Editing a nanobody against a thioredoxin-like fold protein

The target was a thioredoxin-like fold domain-containing protein from unclassified Candidatus Peregrinibacteria.

Target sequence: MTTFEVISADCPLCRTTLKTLRSAIEKRGCGCKVVEHRCQGDECCEPAKSHDVKAVPTVIRDGKTVHVGKLTQQEAEALLPSR

Starting nanobody, numbered sequentially along the chain: QVQLVESGGGLVQAGGSLRLSCAASGRTDDIYNMGWFRQAPGKEREIVGAIWTYSGRTYYADSVRGRVTISRDYAQNTVYLQMNSLKPEDTAVYYCAASDGYLLGGGLDSRYFKYWGQGTQVTVSS

Predicted starting complex, target first:
Amino acid sequence: MTTFEVISADCPLCRTTLKTLRSAIEKRGCGCKVVEHRCQGDECCEPAKSHDVKAVPTVIRDGKTVHVGKLTQQEAEALLPSR
Amino acid sequence: QVQLVESGGGLVQAGGSLRLSCAASGRTDDIYNMGWFRQAPGKEREIVGAIWTYSGRTYYADSVRGRVTISRDYAQNTVYLQMNSLKPEDTAVYYCAASDGYLLGGGLDSRYFKYWGQGTQVTVSS
């Protein structure tokens, strides 16, 4: 089972990225999990510190950073596991 | 692409005030942080302060805290740096910068700003 962790803050770009990733997962039907770690305000949260995250959104797949910043639909689909 | 143009630099006496402006144009809807950096001759570029465009929160470096204010005109996509009680040590080229990522506190670093103006000279005489 593939797990995505998204490091986020309260910002429109983070909400769009989560929506885009979840949409790609739904279309693929992969059963992938998405866990959001929302930092309070603009301060680093513990998940951001443990992965040395300096900018959000950051997408982590199975413990490894796979994308930073704006995520397009095509990029999200490319992050999903093979069928 | 985003283009940034600074203005308002010049010569000012110590103790004086100066307001710098940074006008942003282009695809500005993707800009989540704007900031001001400065570089004195022979020194590395350092942050002066930044604003999170979504929340309006600001950050100021310790060297200028209490003497500068960053504000934003949302209608004109312009960010201002109001500098008061200027010292000769504030002499530098001041740069406006912008990021299309939402920066955490540890990311207020020149490496995470994608767009840069050409800079405006501020000279503070004693």

All structures and effects described here were computed, and none was measured in an experiment.

1. The edit D100→N, in the binder's CDR3, left predicted binding about the same. The aspartate had only grazed target L13, and the mutant could not be placed reliably on the target, so the structural effect of removing the charge was uncertain. The starting nanobody remained the reference, meaning the best design so far, on which each new mutant was built.

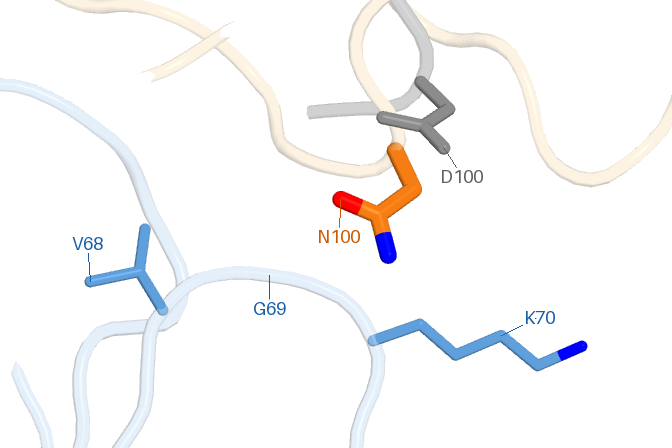
The binder edit D100→N, with the old side chain in gray, the new one in orange and target V68, G69 and K70 in blue. Here and below, any dashes link polar atoms that lie close in one sampled model; only those that persist from model to model count as bonds in the text.

2. L104→I, in CDR3, was predicted to be harmless but brought no gain. Both isomers lay against target C44, K54 and V56 and made a backbone hydrogen bond with K54, which suggested that either hydrophobic shape fitted. Binder G105 gained a hydrogen bond to target K54, while binder Y102 lost its hydrogen bond and packing with target D42. The reference kept leucine.

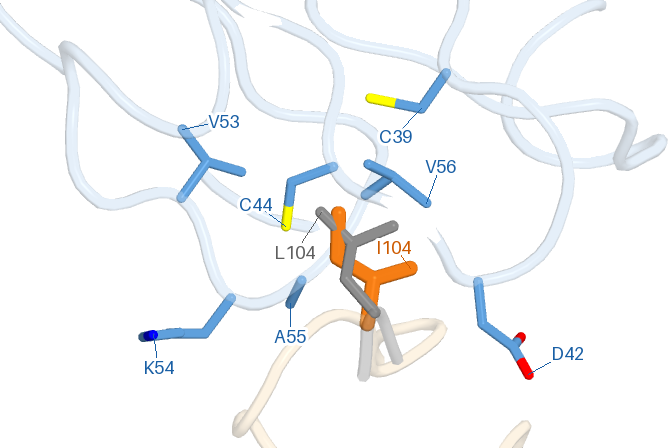
L104→I among target residues including C44, K54 and V56.

3. A mutant combining G105→R and G106→P in CDR3 was predicted to bind better. The glycines had only brushed target D42 and K54, respectively. R105 formed a backbone hydrogen bond with target D42 and a salt bridge with E43, while P106 rested against target C44 and K54. Arginine suited this acidic loop, and replacing flexible glycines may also have steadied CDR3, but neither edit could be credited alone. Both entered the reference.

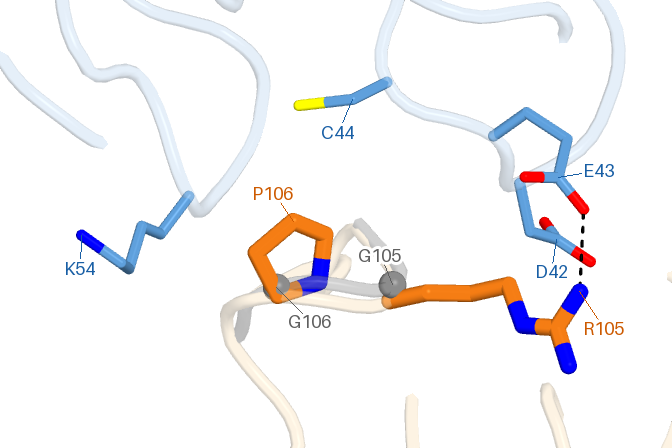
G105→R and G106→P beside target D42, E43, C44 and K54.

4. With Y32→E in CDR1, predicted binding was essentially unchanged. Glutamate, like tyrosine, leaned on L13 in a target helix. Binder Y102 gained packing and a hydrogen bond with target G41, and binder L103 met target A55. However, binder L104 left target V53, and binder R105 lost its salt bridge to target E43. The gains and losses may have cancelled, and the reference stayed as it was.

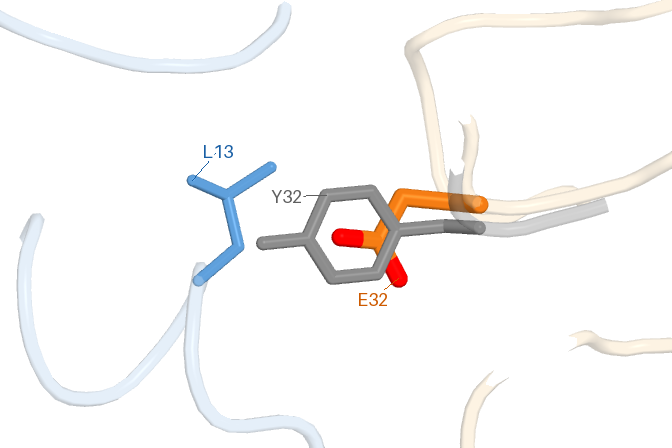
Y32→E next to target L13.

5. The calculation was indifferent to D109→T in CDR3. Neither residue kept a steady contact with the target, which probably explained why the charge could be removed without consequence. A new contact between binder L103 and target A55 brought no clear benefit, and the edit was set aside.

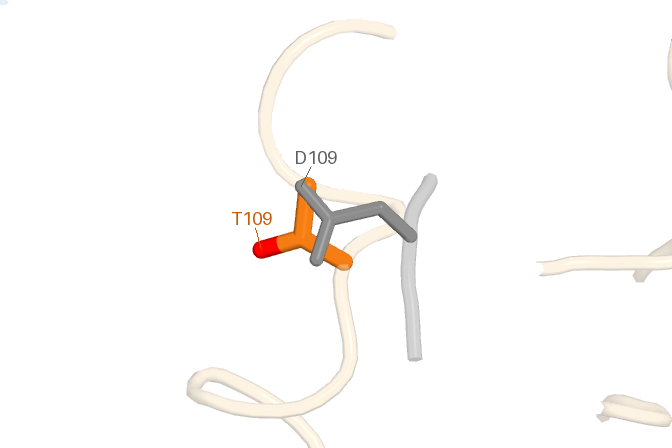
D109→T, with no target residue near enough to be drawn.

6. Predicted binding was stronger after G101→L in CDR3. Glycine had made no lasting contact, whereas leucine reached target A55, plausibly covering a small hydrophobic surface. The salt bridge from binder R105 to target E43 disappeared, so that pairing did not seem essential. This mutant became the reference.

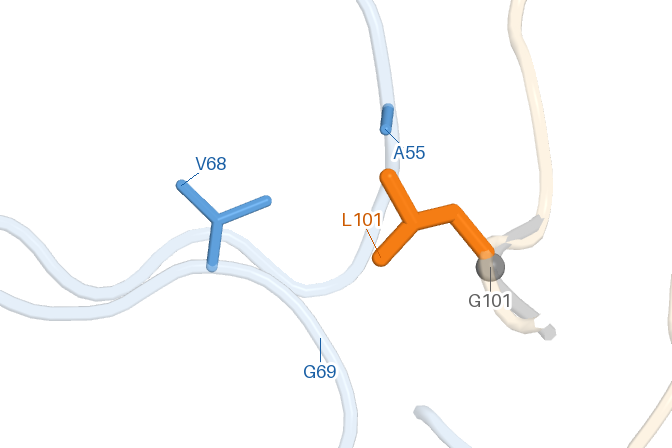
G101→L with target A55, V68 and G69.

7. Y102→R, in CDR3, was neither favored nor disfavored by the calculation. Arginine preserved the tyrosine's packing against target C11 and V56 and its backbone hydrogen bond with V56. It added a salt bridge to target D10 and a hydrogen bond to the G41 backbone, and binder R105 again paired with target E43. Binder R57 and L104, however, lost their packing against target D42. Those losses, or the cost of stripping water from charged groups, may have offset the new bonds. Tyrosine was retained.

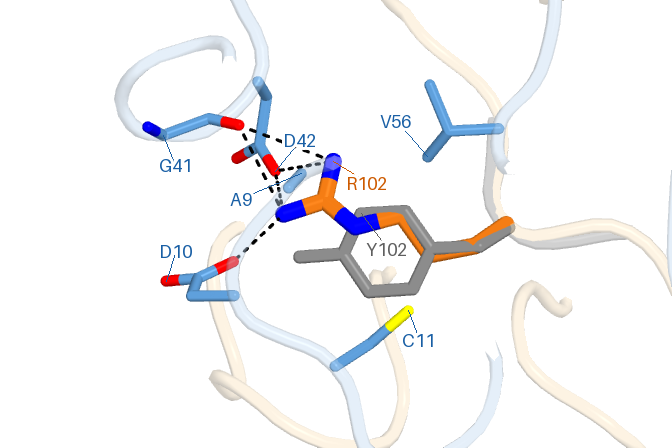
Y102→R among target residues including D10, C11, G41 and V56.

8. The CDR3 mutant P106→N was predicted to bind about as well as the reference. Proline had touched target C44 and K54, and asparagine kept only the C44 contact. The rigid ring thus appeared dispensable in this setting, although the reference kept it.

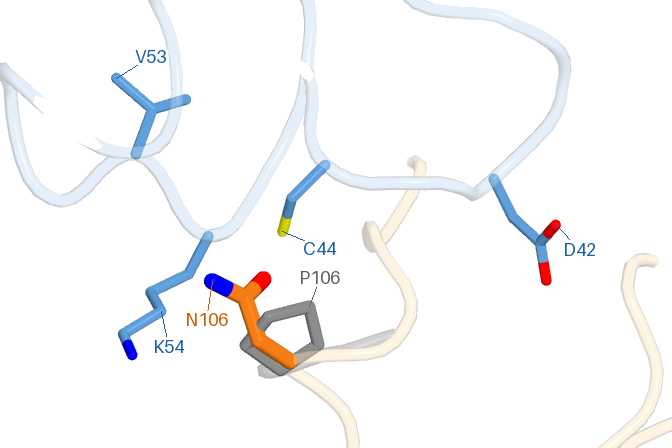
P106→N near target D42, C44, V53 and K54.

9. Y32→E was made again in CDR1, and predicted binding was much stronger. Either residue lay against target L13, and the contact changes arose elsewhere. Binder Y102 settled onto target G41 and hydrogen-bonded to its backbone, while binder R105 gained packing against target D42 as binder R57 lost it. The only sequence difference from mutant 4 was L101, so the benefit of glutamate apparently depended on that leucine, perhaps through the seating of CDR3. E32 was carried into the reference.

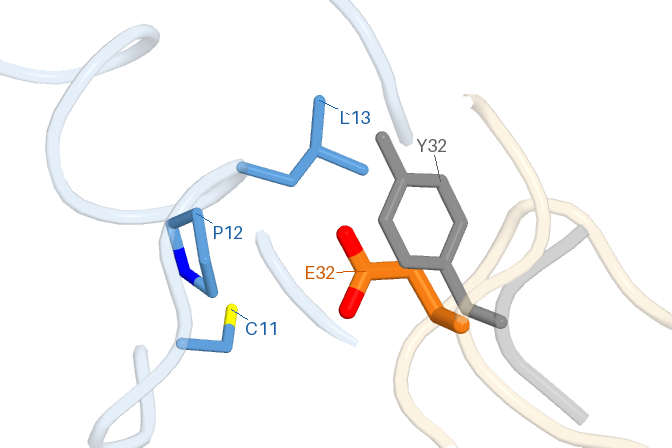
Y32→E with target C11, P12 and L13.

10. R57→H, in CDR2, made little difference to predicted binding. Histidine sat against target G41 just as arginine had, suggesting that this contact did not require a long, positively charged side chain. The reference was unchanged.

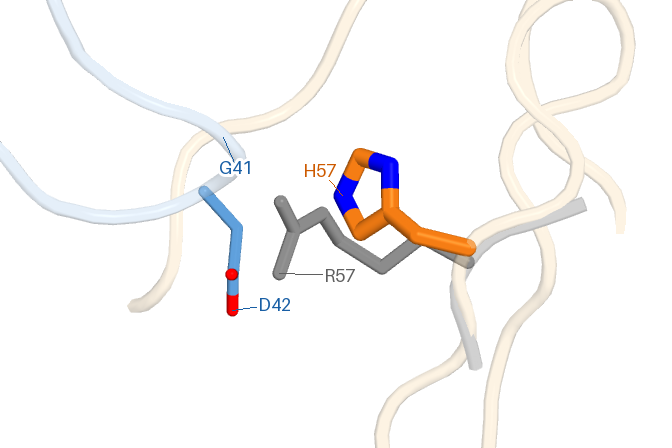
R57→H beside target G41 and D42.

11. Together, E32→Y in CDR1 and Y102→L in CDR3 were strongly disfavored by the calculation. Position 32 still touched target L13. L102 held on to target C11 and V56, including the backbone bond, but lost A9 and G41 and had no hydroxyl to offer the G41 backbone. Packing of binder R105 against target D42 and of binder Y112 against target A55 also lapsed. Because E32→Y undid the large gain of mutant 9, the leucine's share of the loss was unknown. Neither edit was kept.

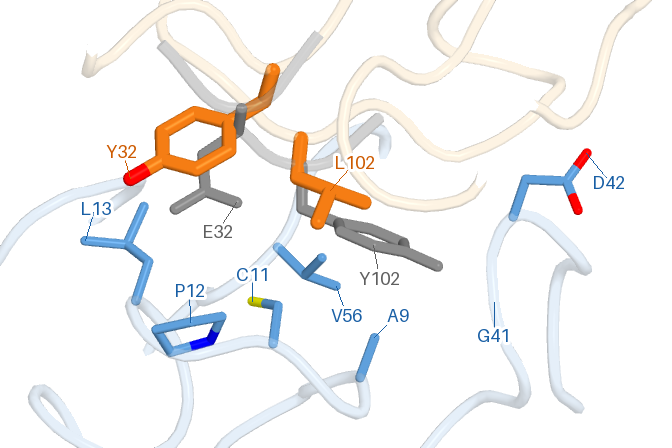
E32→Y and Y102→L with target residues including C11, L13, G41 and V56.

12. The mutant carrying W52→Y in CDR2 and L103→D in CDR3 was predicted to bind far worse. In the reference, W52 lay against target D42 and L103 against target A55. The mutant gave no dependable model of the complex, so its contacts could not explain the result. A carboxylate would plausibly be a poor partner for the methyl group of A55, but the effects of the two edits were not separated. Both were discarded.

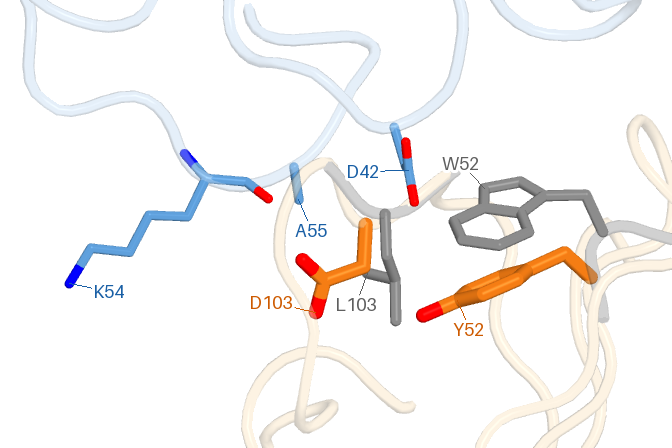
W52→Y and L103→D with target D42, K54 and A55.

13. Pairing E32→F in CDR1 with Y102→L in CDR3 made predicted binding much weaker. Phenylalanine maintained the contact with target L13, while L102 again kept C11 and V56 and gave up A9 and G41. Binder L104 and R105 lost packing against target C39 and D42, respectively, and a new salt bridge from binder R57 to target E43 did not compensate. A hydrophobic neighbor for L13 was evidently not enough, though either edit could have caused the loss. The reference stood.

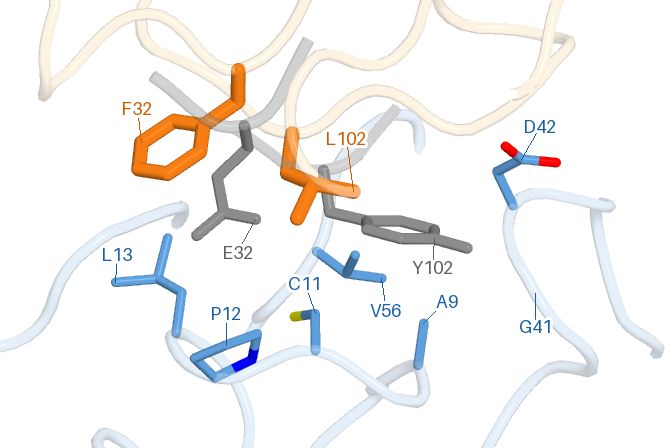
E32→F and Y102→L with target residues including A9, C11, L13, G41 and V56.

14. W52→N, in CDR2, was predicted to be very harmful. Tryptophan had rested on target D42, but the smaller asparagine found no steady partner. Binder Y102, L104 and P106 also lost packing against target G41, D42 and C44, respectively, although binder R57 gained contact with D42. The large ring may therefore have helped to brace CDR3 against this target loop. W52 stayed in the reference.

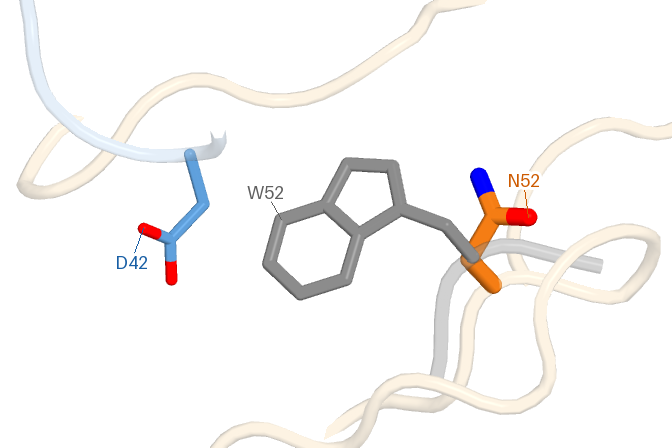
W52→N next to target D42.

15. The calculation disfavored D30→E in CDR1 combined with Y102→V in CDR3. The faint contact of D30 with target K70 vanished. V102 kept the packing and backbone bond with target V56 but no longer reached A9, C11 or G41. Binder Y54 picked up target C11, while binder L104 and Y112 lost target C39 and A55. The short valine offered a plausible explanation, but a contribution from E30 could not be excluded. The pair was dropped.

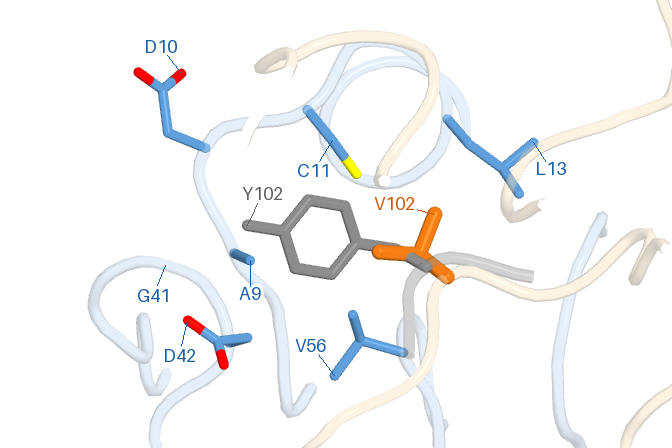
Y102→V among target residues including A9, C11, G41 and V56.

16. Predicted binding was far weaker with L103→R in CDR3. Leucine had fitted against target A55, whereas arginine only skimmed A55 and K54. Binder E32, L101 and P106 also came away from target L13, V68 and K54, respectively. A long, positive side chain probably suited neither the nonpolar alanine nor the neighboring lysine, a reading consistent with mutant 12, which had also put a charge here. The reference kept L103.

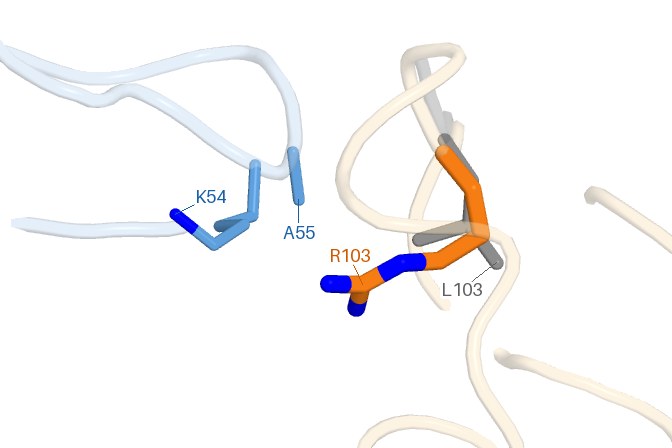
L103→R beside target K54 and A55.

17. A mutant with Y54→R in CDR2 and L101→F in CDR3 was predicted to bind worse. Binder position 54 still lay against target P12, and F101 added target G69 to the leucine's contacts with A55 and V68. Binder R57 gained target D42, but binder E32 lost target L13. The bulkier ring may have shifted the fit, although the arginine could also have been responsible. Neither edit was adopted.

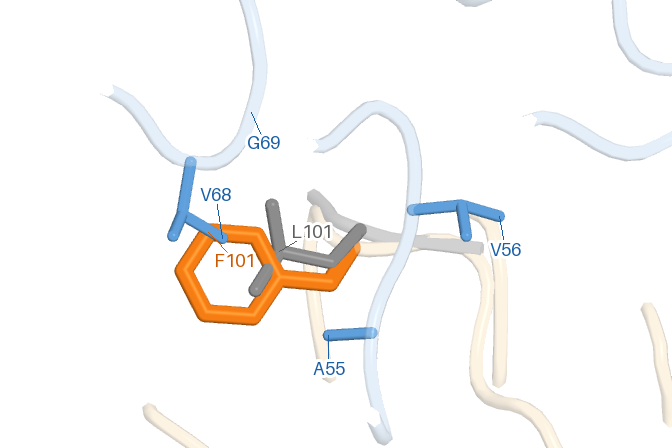
L101→F with target A55, V56, V68 and G69.

18. D100→S, in CDR3, was predicted to be harmful. Both residues made only glancing contact with target L13, and the one loss was between binder Y112 and target A55, so the contacts explained little. Since asparagine had seemed harmless in mutant 1, side-chain shape may have mattered more than charge, but that result came with an uncertain structure and an earlier reference. Aspartate was retained.

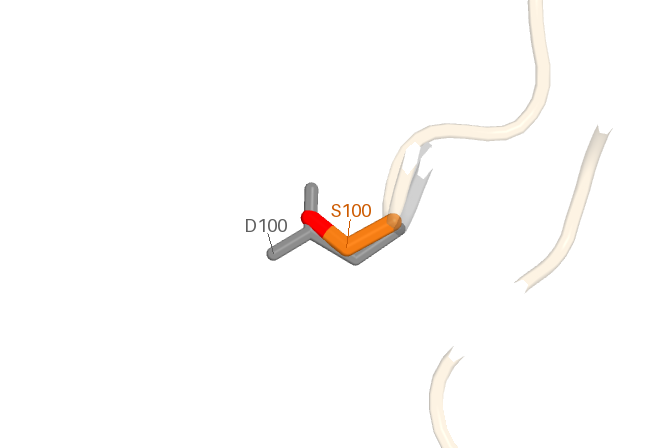
D100→S, with no target residue close enough to appear.

19. After Y54→N in CDR2, predicted binding was much the same. Asparagine met target P12 as tyrosine had, so the aromatic ring appeared unnecessary for that contact. The reference did not change.

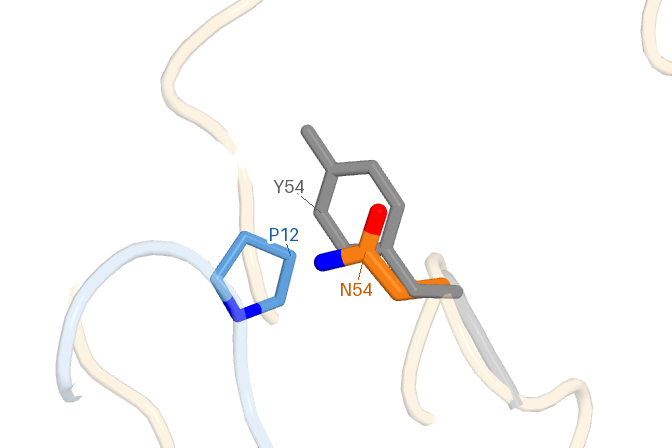
Y54→N next to target P12.

The best design overall was mutant 9, which carried Y32→E, G101→L, G105→R and G106→P. It was predicted to bind far better than the starting nanobody, and its interface was modelled with confidence.

Final sequence: QVQLVESGGGLVQAGGSLRLSCAASGRTDDIENMGWFRQAPGKEREIVGAIWTYSGRTYYADSVRGRVTISRDYAQNTVYLQMNSLKPEDTAVYYCAASDLYLLRPGLDSRYFKYWGQGTQVTVSS

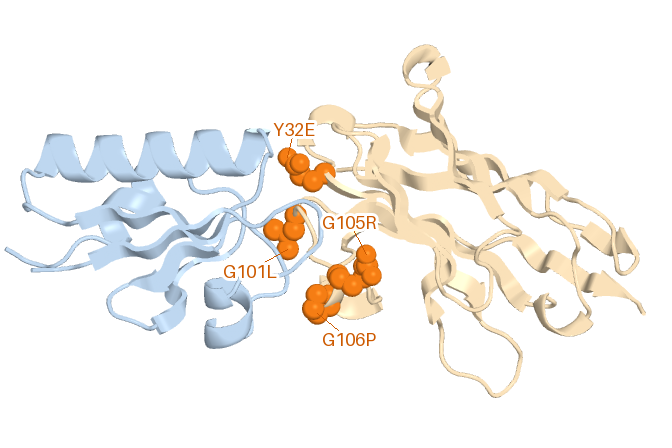
The final complex, with the target in pale blue, the binder in pale orange and the side chains that differ from the start as orange spheres.

Against this target, the predictions favored an interface carried by binder residues 101 to 106 of CDR3. The backbones of Y102, L104 and R105 hydrogen-bonded to those of target V56, K54 and D42, respectively, and mostly hydrophobic side chains covered the surrounding surface. Leucine was favored at 101, against target A55 and V68, and at 103, against A55, while either leucine or isoleucine served at 104. Position 102 appeared to call for a long side chain with a hydrogen-bond donor, able to span target C11 and V56 and reach the G41 backbone, as tyrosine and arginine did. Arginine at 105 with proline at 106 was favored over the glycine pair, and asparagine was tolerated at 106.

Outside CDR3, the calculation favored the large ring of binder W52 against target D42, and glutamate at binder position 32 once L101 was present. Binder positions 54, 57 and 109 each tolerated the single edit tried there. The predictions argued against arginine at 103, and probably any charge there, as well as asparagine at 52, serine at 100 and the removal of E32 from a design containing L101. Leucine or valine at 102 and phenylalanine at 101 also appeared in disfavored mutants, but always alongside a second edit, so the case for avoiding them was less certain.